User: The target is an archaeal SpoVT-AbrB domain-containing protein.

Target sequence: MLKKCPMCGGGALVRKKVDETMFGVKLGRFPAWVCNRCGESFTDENTTQSIIDHAKQKGIWGLGKKVKVVKSGNSLVVRIPKEIADFMKLEKGQELFIQPEGKSKITVEI

Starting nanobody, numbered sequentially: ELQLVESGGGLVQAGGSLTVSCAASGFPLSNRAAGWSRQAPGKERELVAYINRGGKTNYEDTVKGRFTISRDNAKNTLYLQMNSLKPEDTAMYYCARKLDGLRSAIYWGQGTQVTVSG

Computed backbone of the complex, before any changes:
Amino acid sequence: MLKKCPMCGGGALVRKKVDETMFGVKLGRFPAWVCNRCGESFTDENTTQSIIDHAKQKGIWGLGKKVKVVKSGNSLVVRIPKEIADFMKLEKGQELFIQPEGKSKITVEI
Amino acid sequence: ELQLVESGGGLVQAGGSLTVSCAASGFPLSNRAAGWSRQAPGKERELVAYINRGGKTNYEDTVKGRFTISRDNAKNTLYLQMNSLKPEDTAMYYCARKLDGLRSAIYWGQGTQVTVSG
């Protein structure tokens, strides 16, 4: 594929098998090009599709979801999708710690 | 439904300029690594320009000073402005980006053809 890493501009890309995970779930080992300087890795189209297929087989493809802020009485609510709640094993009454991260991100810690 | 759709390719005279764009749907572009690759007939695909997660850009040596990568987070679109085009820039240009939540996987678009005559 390429001789020079696009992310750092200086490393060489070496062909390796890389352990791939998604949301903490292991998907397997896949061939990739890995930068020997910054460690970034890159897959070709066929390998990317294989990784996607494994994520679908494990039921975790699509856990990233677009949601809307909804008004409930005088407050604003974001509903946690059932698929995310089930994956993270969230329970009714569970306390979470919520805080802003800059003006564009909200973090929720379990 | 993830999609990367490139557009803006075409025929241009040597020395001319062209901008190609890549519209993303199904996922946001902000704070993600993304870039452009190209493939000429009978040749291997090569990276052209990339933006990393922190916004730093890197260019292949033969396009430095001529090509500019940028993104518009509001339009969820990645751009490649190409100036001083040469016949050797003739290729299929592909948008590519890292997939959310994955370590190494890169999602590739279908490409847009750029042909530089002269």
């Amino acid at each position: 594929m390429l001789k020079k890493c696009p992310m750092c501009g200086g490393g060489a890309l070496v062909r390796k098998k890389v352990d791939e995970t998604m949301f903490g779930v292991k998907l397997g080992r896949f061939p990739a090009w890995v930068c020997n300087r910054c460690g970034e890795s890159f897959t070709d189209e066929n390998t990317t599709q294989s990784i996607i297929d494994h994520a679908k087989q494990k039921g975790i493809w699509g856990l990233g979801k677009k949601v809307k802020v909804v008004k409930s009485g005088n407050s604003l609510v974001v509903r946690i999708p059932k698929e995310i709640a089930d994956f993270m094993k969230l329970e009714k009454g569970q306390e979470l710690f919520i805080q802003p991260e800059g003006k564009s991100k909200i973090t929720v810690e379990i | 439904e993830l999609q990367l759709v490139e557009s803006g390719g075409g025929l241009v005279q040597a020395g001319g300029s062209l901008t190609v764009s890549c519209a993303a749907s199904g996922f946001p572009l902000s704070n993600r690594a993304a870039g452009w690759s190209r493939q000429a007939p009978g040749k291997e695909r090569e990276l052209v320009a990339y933006i990393n997660r922190g916004g730093k850009t890197n260019y292949e040596d033969t396009v430095k000073g001529r090509f500019t990568i940028s993104r518009d987070n509001a339009k969820n679109t990645l751009y490649l402005q190409m100036n001083s085009l040469k016949p050797e820039d003739t290729a299929m240009y592909y948008c590519a980006r890292k997939l959310d939540g994955l370590r190494s996987a890169i999602y590739w678009g279908q490409g847009t053809q750029v042909t530089v005559s002269g």

All structures and binding effects here are computed rather than measured.

What does I106→L do in the binder's CDR3? The isoleucine rests against target F42, and its backbone hydrogen-bonds to T43 and T48.

Reply: It is predicted to be neutral. Leucine makes the same contacts, so the exact branching seems unimportant. The starting nanobody remains the template, the best design so far.

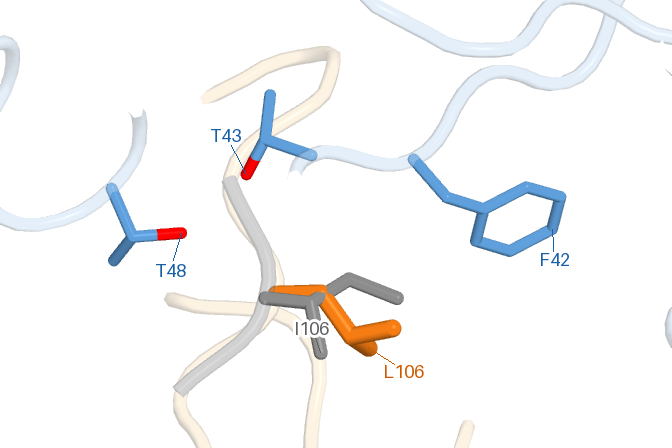
I106→L, with the old side chain gray, the new one orange, and target F42, T43 and T48 blue. Each close-up shows one of several predicted models, with close polar atoms joined by dashes; only those that persist from model to model count as bonds in the text.

User: What about A33→R in CDR1, where alanine touches target M7?

Reply: Binding is expected to stay about the same, so alanine is kept. Arginine trades the M7 contact for a salt bridge with target E40, apparently an even exchange.

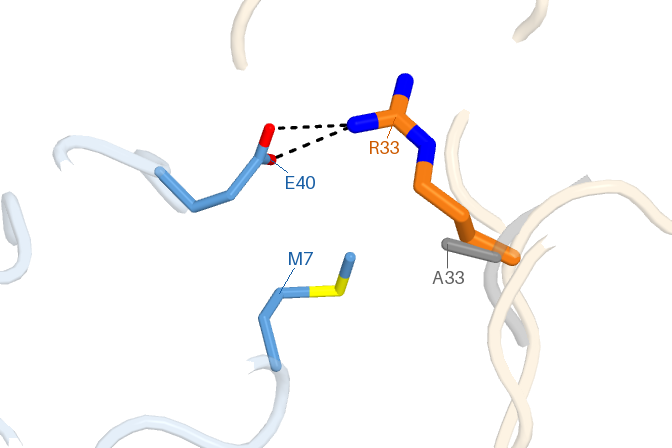
A33→R beside target M7 and E40.

User: In CDR2, Y50 lies against target P6 and M7. How does Y50→E fare?

Reply: It is predicted to weaken binding and is dropped. The design cannot be placed reliably on the target, but a charged carboxylate probably suits this nonpolar patch less than a ring does.

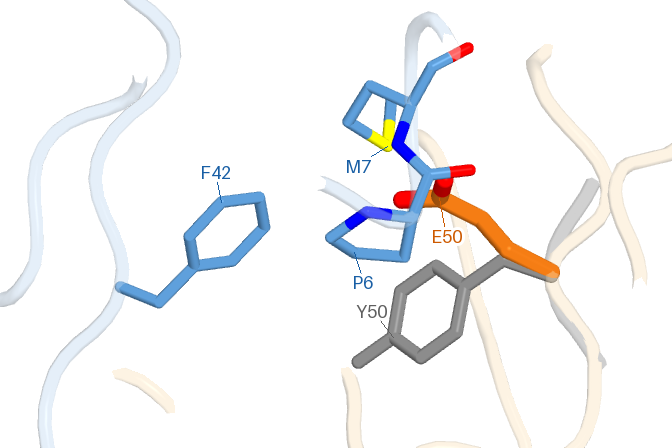
Y50→E overlaid on the template's pose, near target P6, M7 and F42.

User: And R103→K? This CDR3 arginine touches target V18 and hydrogen-bonds to the D19 backbone, while its own backbone bonds to E20.

Reply: The calculation has no preference, so the template stands. Lysine keeps only the E20 bond, and binder W108 loses its bond to target T43. The arginine side chain seems to contribute little.

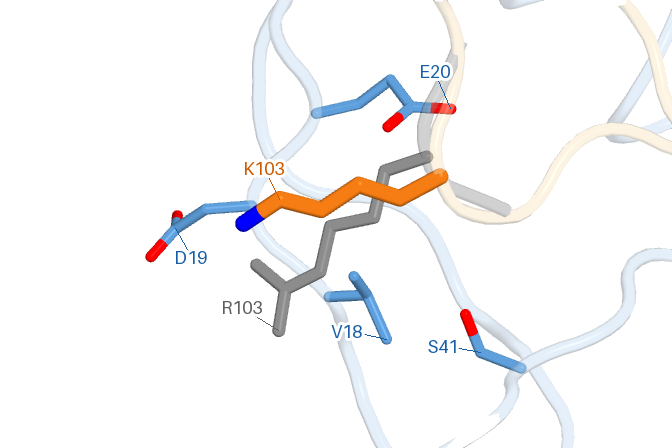
R103→K with target V18, D19 and E20.

User: Suppose Y50→E comes with G101→K and S104→T. Y50 sits on target P6 and M7, and G101 grazes target T21, M22 and F23. S104 touches target S41 and hydrogen-bonds to E20 and the T43 backbone.

Reply: This design is strongly disfavored by the calculation and is set aside. Its binding geometry is uncertain. It fares worse than Y50→E alone, suggesting a further cost from one or both CDR3 substitutions.

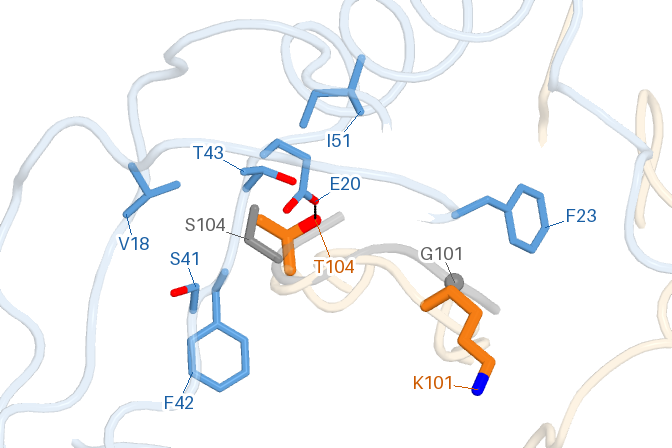
S104→T and G101→K with target E20, F23, S41 and T43.

User: What happens with K98→L? The lysine forms a salt bridge with target E40, bonds to the S41 backbone and leans on F42.

Reply: It is expected to hurt badly, so lysine stays. No dependable pose emerges, but leucine can supply neither the charge nor the side-chain hydrogen bond, which likely explains the loss.

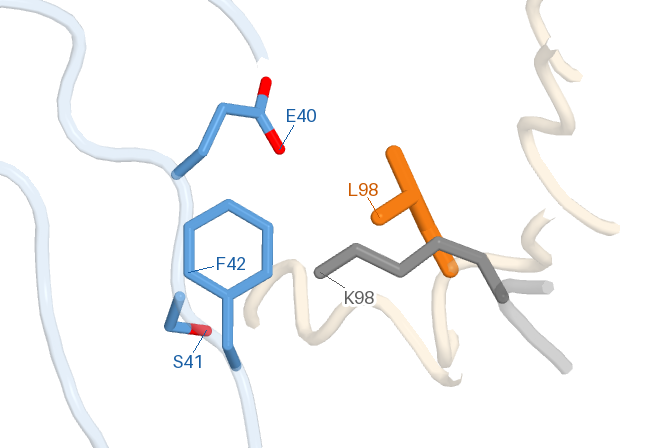
K98→L near target E40, S41 and F42.

User: How about L99→P, L102→P and S104→G together? L99 contacts target I52 and W61, L102 meets target E20, M22 and I51, and S104 engages target E20, S41 and T43.

Reply: The combination is predicted to be highly deleterious and is not adopted. Its contacts cannot be assigned with confidence. Prolines may distort the loop and sacrifice nonpolar packing, while glycine removes a hydroxyl, but their effects cannot be separated.

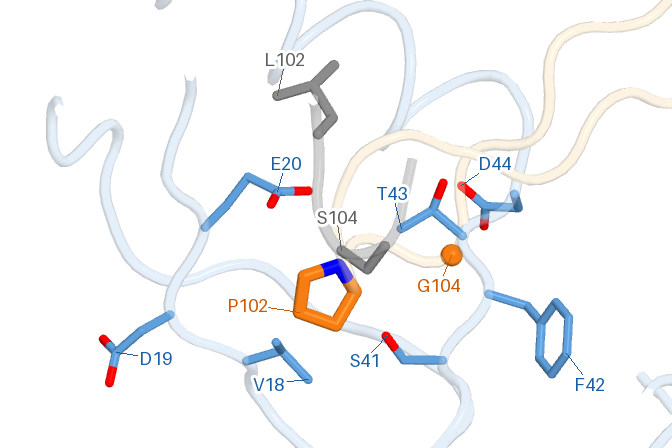
S104→G and L102→P overlaid on the template's pose, near target E20, S41 and T43.

User: What if that serine, with its bonds to target E20 and T43 and its contact with S41, changes alone through S104→H?

Reply: This is predicted to strengthen binding, and the design becomes the template. Histidine lies against target V18, E20 and S41, hydrogen-bonds to S41 and the D19 backbone, and retains the backbone bond to E20. A larger polar ring seems to span these strands better, outweighing the lost T43 bond and binder K98's lost contact with target F42.

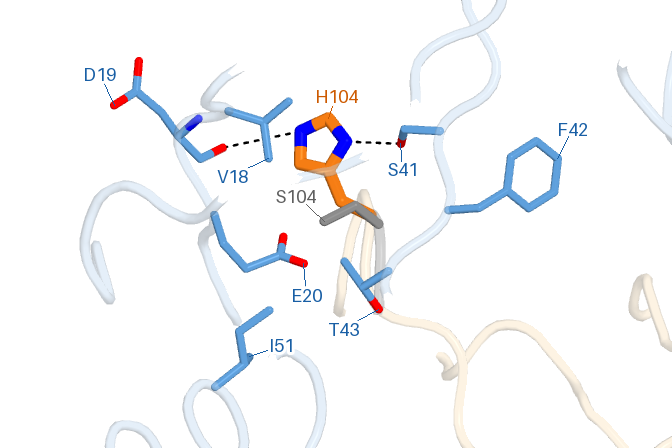
S104→H among target V18, D19, E20 and S41.

User: On that template, what does I106→T do? Isoleucine still touches target F42, with backbone bonds to T43 and T48.

Reply: It is expected to help, and T106 joins H104 in the template. Threonine keeps both bonds and adds one to the target's T43 backbone. It gives up target F42, which binder Y50 now contacts. The hydroxyl plausibly supplies something the earlier leucine could not.

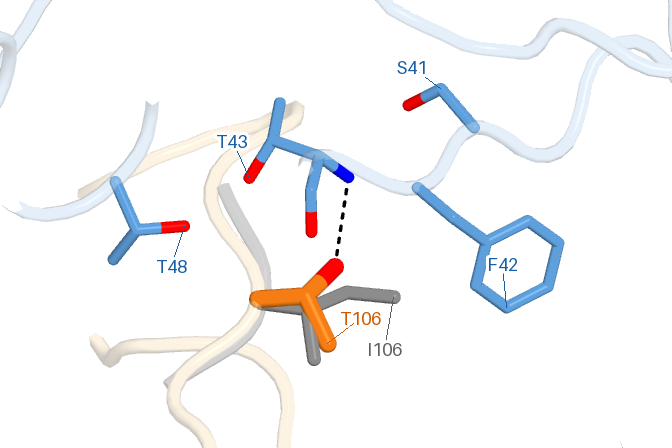
I106→T beside target F42, T43 and T48.

User: With Y50 now against target P6, M7 and F42, what about Y50→F?

Reply: The predicted effect is neutral, leaving the template as it is. Phenylalanine holds the same contacts, and binder T106 also reaches target F42. Given the glutamate result, the ring appears to matter more than its hydroxyl.

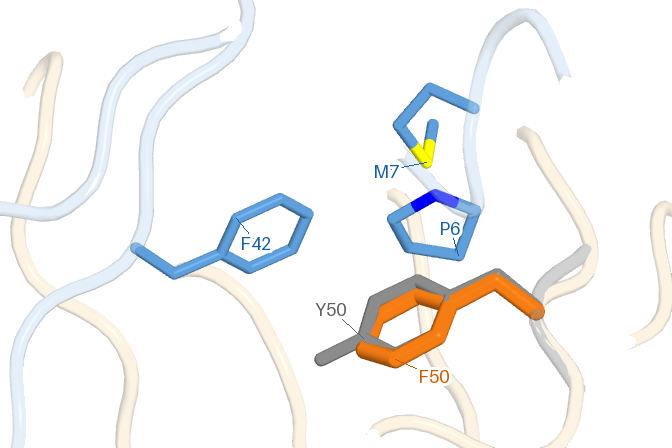
Y50→F against target P6, M7 and F42.

User: Binder G101 only brushes target T21, M22 and F23. What comes of G101→F?

Reply: Little change in binding is expected, and the template keeps glycine. The ring settles against target M22 and F23, though this added contact brings no clear benefit.

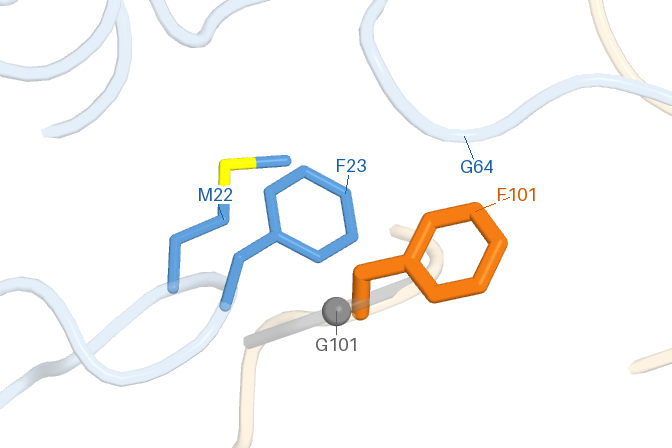
G101→F near target M22, F23 and G64.

User: And G101→L, at the same lightly touching glycine?

Reply: That substitution is disfavored by the calculation and is discarded. Leucine contacts target F23 only. Its branched shape may fit less well than a flat ring, although the contacts alone do not explain the decline.

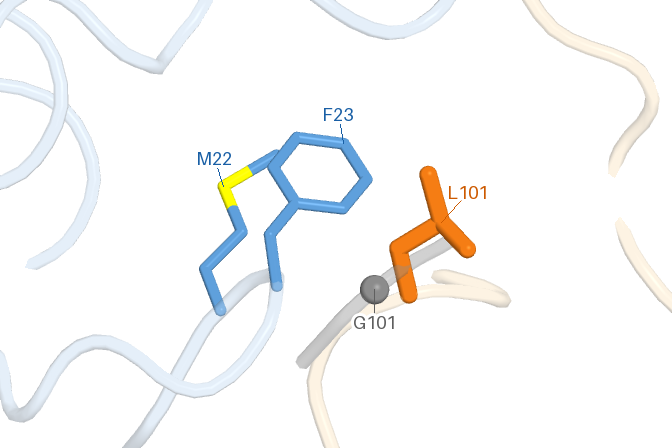
G101→L near target M22 and F23.

User: Consider R103→P with H104→S and T106→I. R103 now makes just a backbone bond to target E20, H104 spans target V18, D19, E20 and S41, and T106 bonds to target T43 and T48.

Reply: Together they are predicted to weaken binding greatly, so the template is unchanged. Proline touches target E20 and makes a backbone bond to S41, while serine and isoleucine largely resume their original contacts. Binder Y50 loses target F42, binder N58 its bond to target M7, and binder D61 its salt bridge with target K4. Undoing two favorable substitutions probably contributes, and proline's share is unclear.

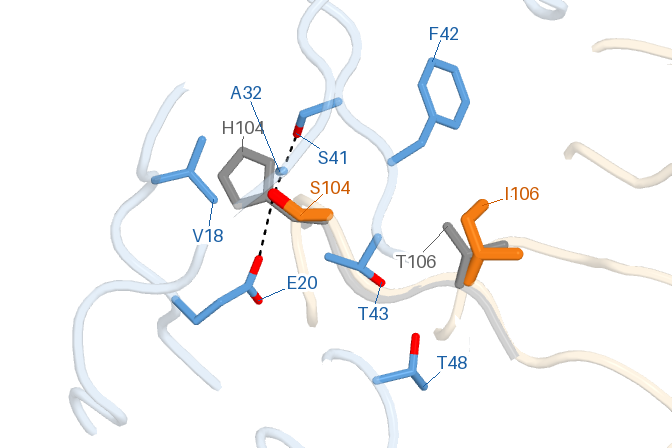
H104→S and T106→I with target E20, S41, F42, T43 and T48.

User: What if R103→P comes with Y50→F and G101→F instead? In the template, R103 bonds to target E20, Y50 covers target P6, M7 and F42, and G101 skims target T21, M22 and F23.

Reply: This design is predicted to be beneficial and becomes the template. F50 keeps the tyrosine's contacts, F101 reaches target M22, F23 and W61, and P103 rests on target E20. Binder L102 gains target W61 and binder H104 gains a backbone bond to target S41, while binder A105 leaves target I51. Each phenylalanine is neutral alone, so proline may shape the loop to suit them, but no design isolates its effect on this template.

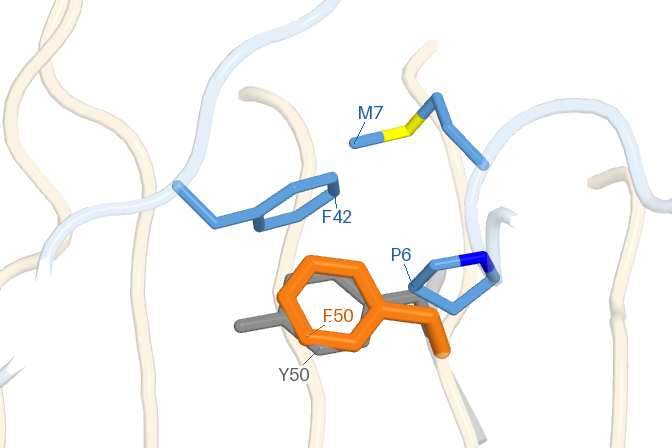
Y50→F with target P6, M7 and F42.

User: Binder A105 now makes a backbone bond to target E20. How does A105→I do?

Reply: It is expected to hurt considerably, so alanine stays. Isoleucine keeps the bond and adds contacts with target T48 and I51, which do not by themselves explain the loss. Its bulk may crowd the loop against the target's helix.

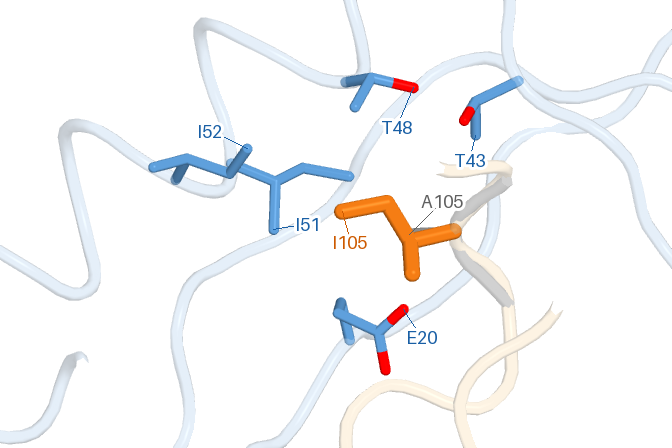
A105→I among target E20, T48 and I51.

User: What about L102→I, where leucine touches target E20, M22, I51 and W61?

Reply: It is predicted to be neutral, and leucine is retained. Isoleucine keeps only M22 and W61, while binder F101 loses target W61 and binder H104 its bond to target D19. The remaining nonpolar contact seems sufficient.

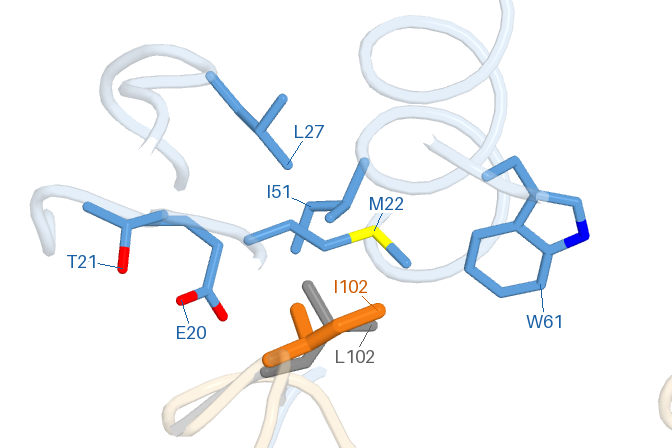
L102→I among target E20, M22, I51 and W61.

User: Which design comes out best overall?

Reply: The one carrying Y50→F, G101→F, R103→P, S104→H and I106→T. It is strongly favored over the start by the calculation, and its interface is modelled with confidence.

Its sequence is: ELQLVESGGGLVQAGGSLTVSCAASGFPLSNRAAGWSRQAPGKERELVAFINRGGKTNYEDTVKGRFTISRDNAKNTLYLQMNSLKPEDTAMYYCARKLDFLPHATYWGQGTQVTVSG

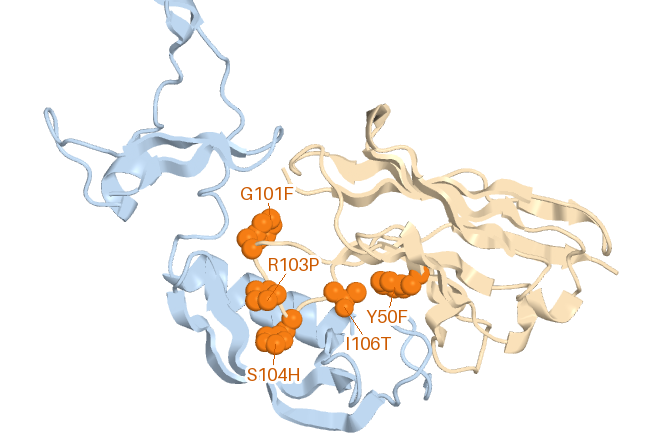
The whole complex, with the target pale blue, the binder pale orange and the substituted side chains as orange spheres.

User: What does this target want from a binder?

Reply: The predictions favor a CDR3 that meets the target's strands and adjoining loop with polar groups. That means lysine at 98 for target E40, histidine at 104 between target V18–E20 and S41, and threonine at 106 for the target's T43 backbone.

They also favor nonpolar cover around that center: tyrosine or phenylalanine at 50 over target P6, M7 and F42, and leucine or isoleucine at 102 against target M22 and W61. Binder F101 and P103 are supported as a set with F50, while positions 33 and 103 tolerate some variation.

The calculation argues against glutamate at 50, leucine at 98 or 101, bulky isoleucine at 105, and prolines at 99 and 102 combined with glycine at 104. Extra nonpolar contact alone is not expected to strengthen binding unless its shape suits the site.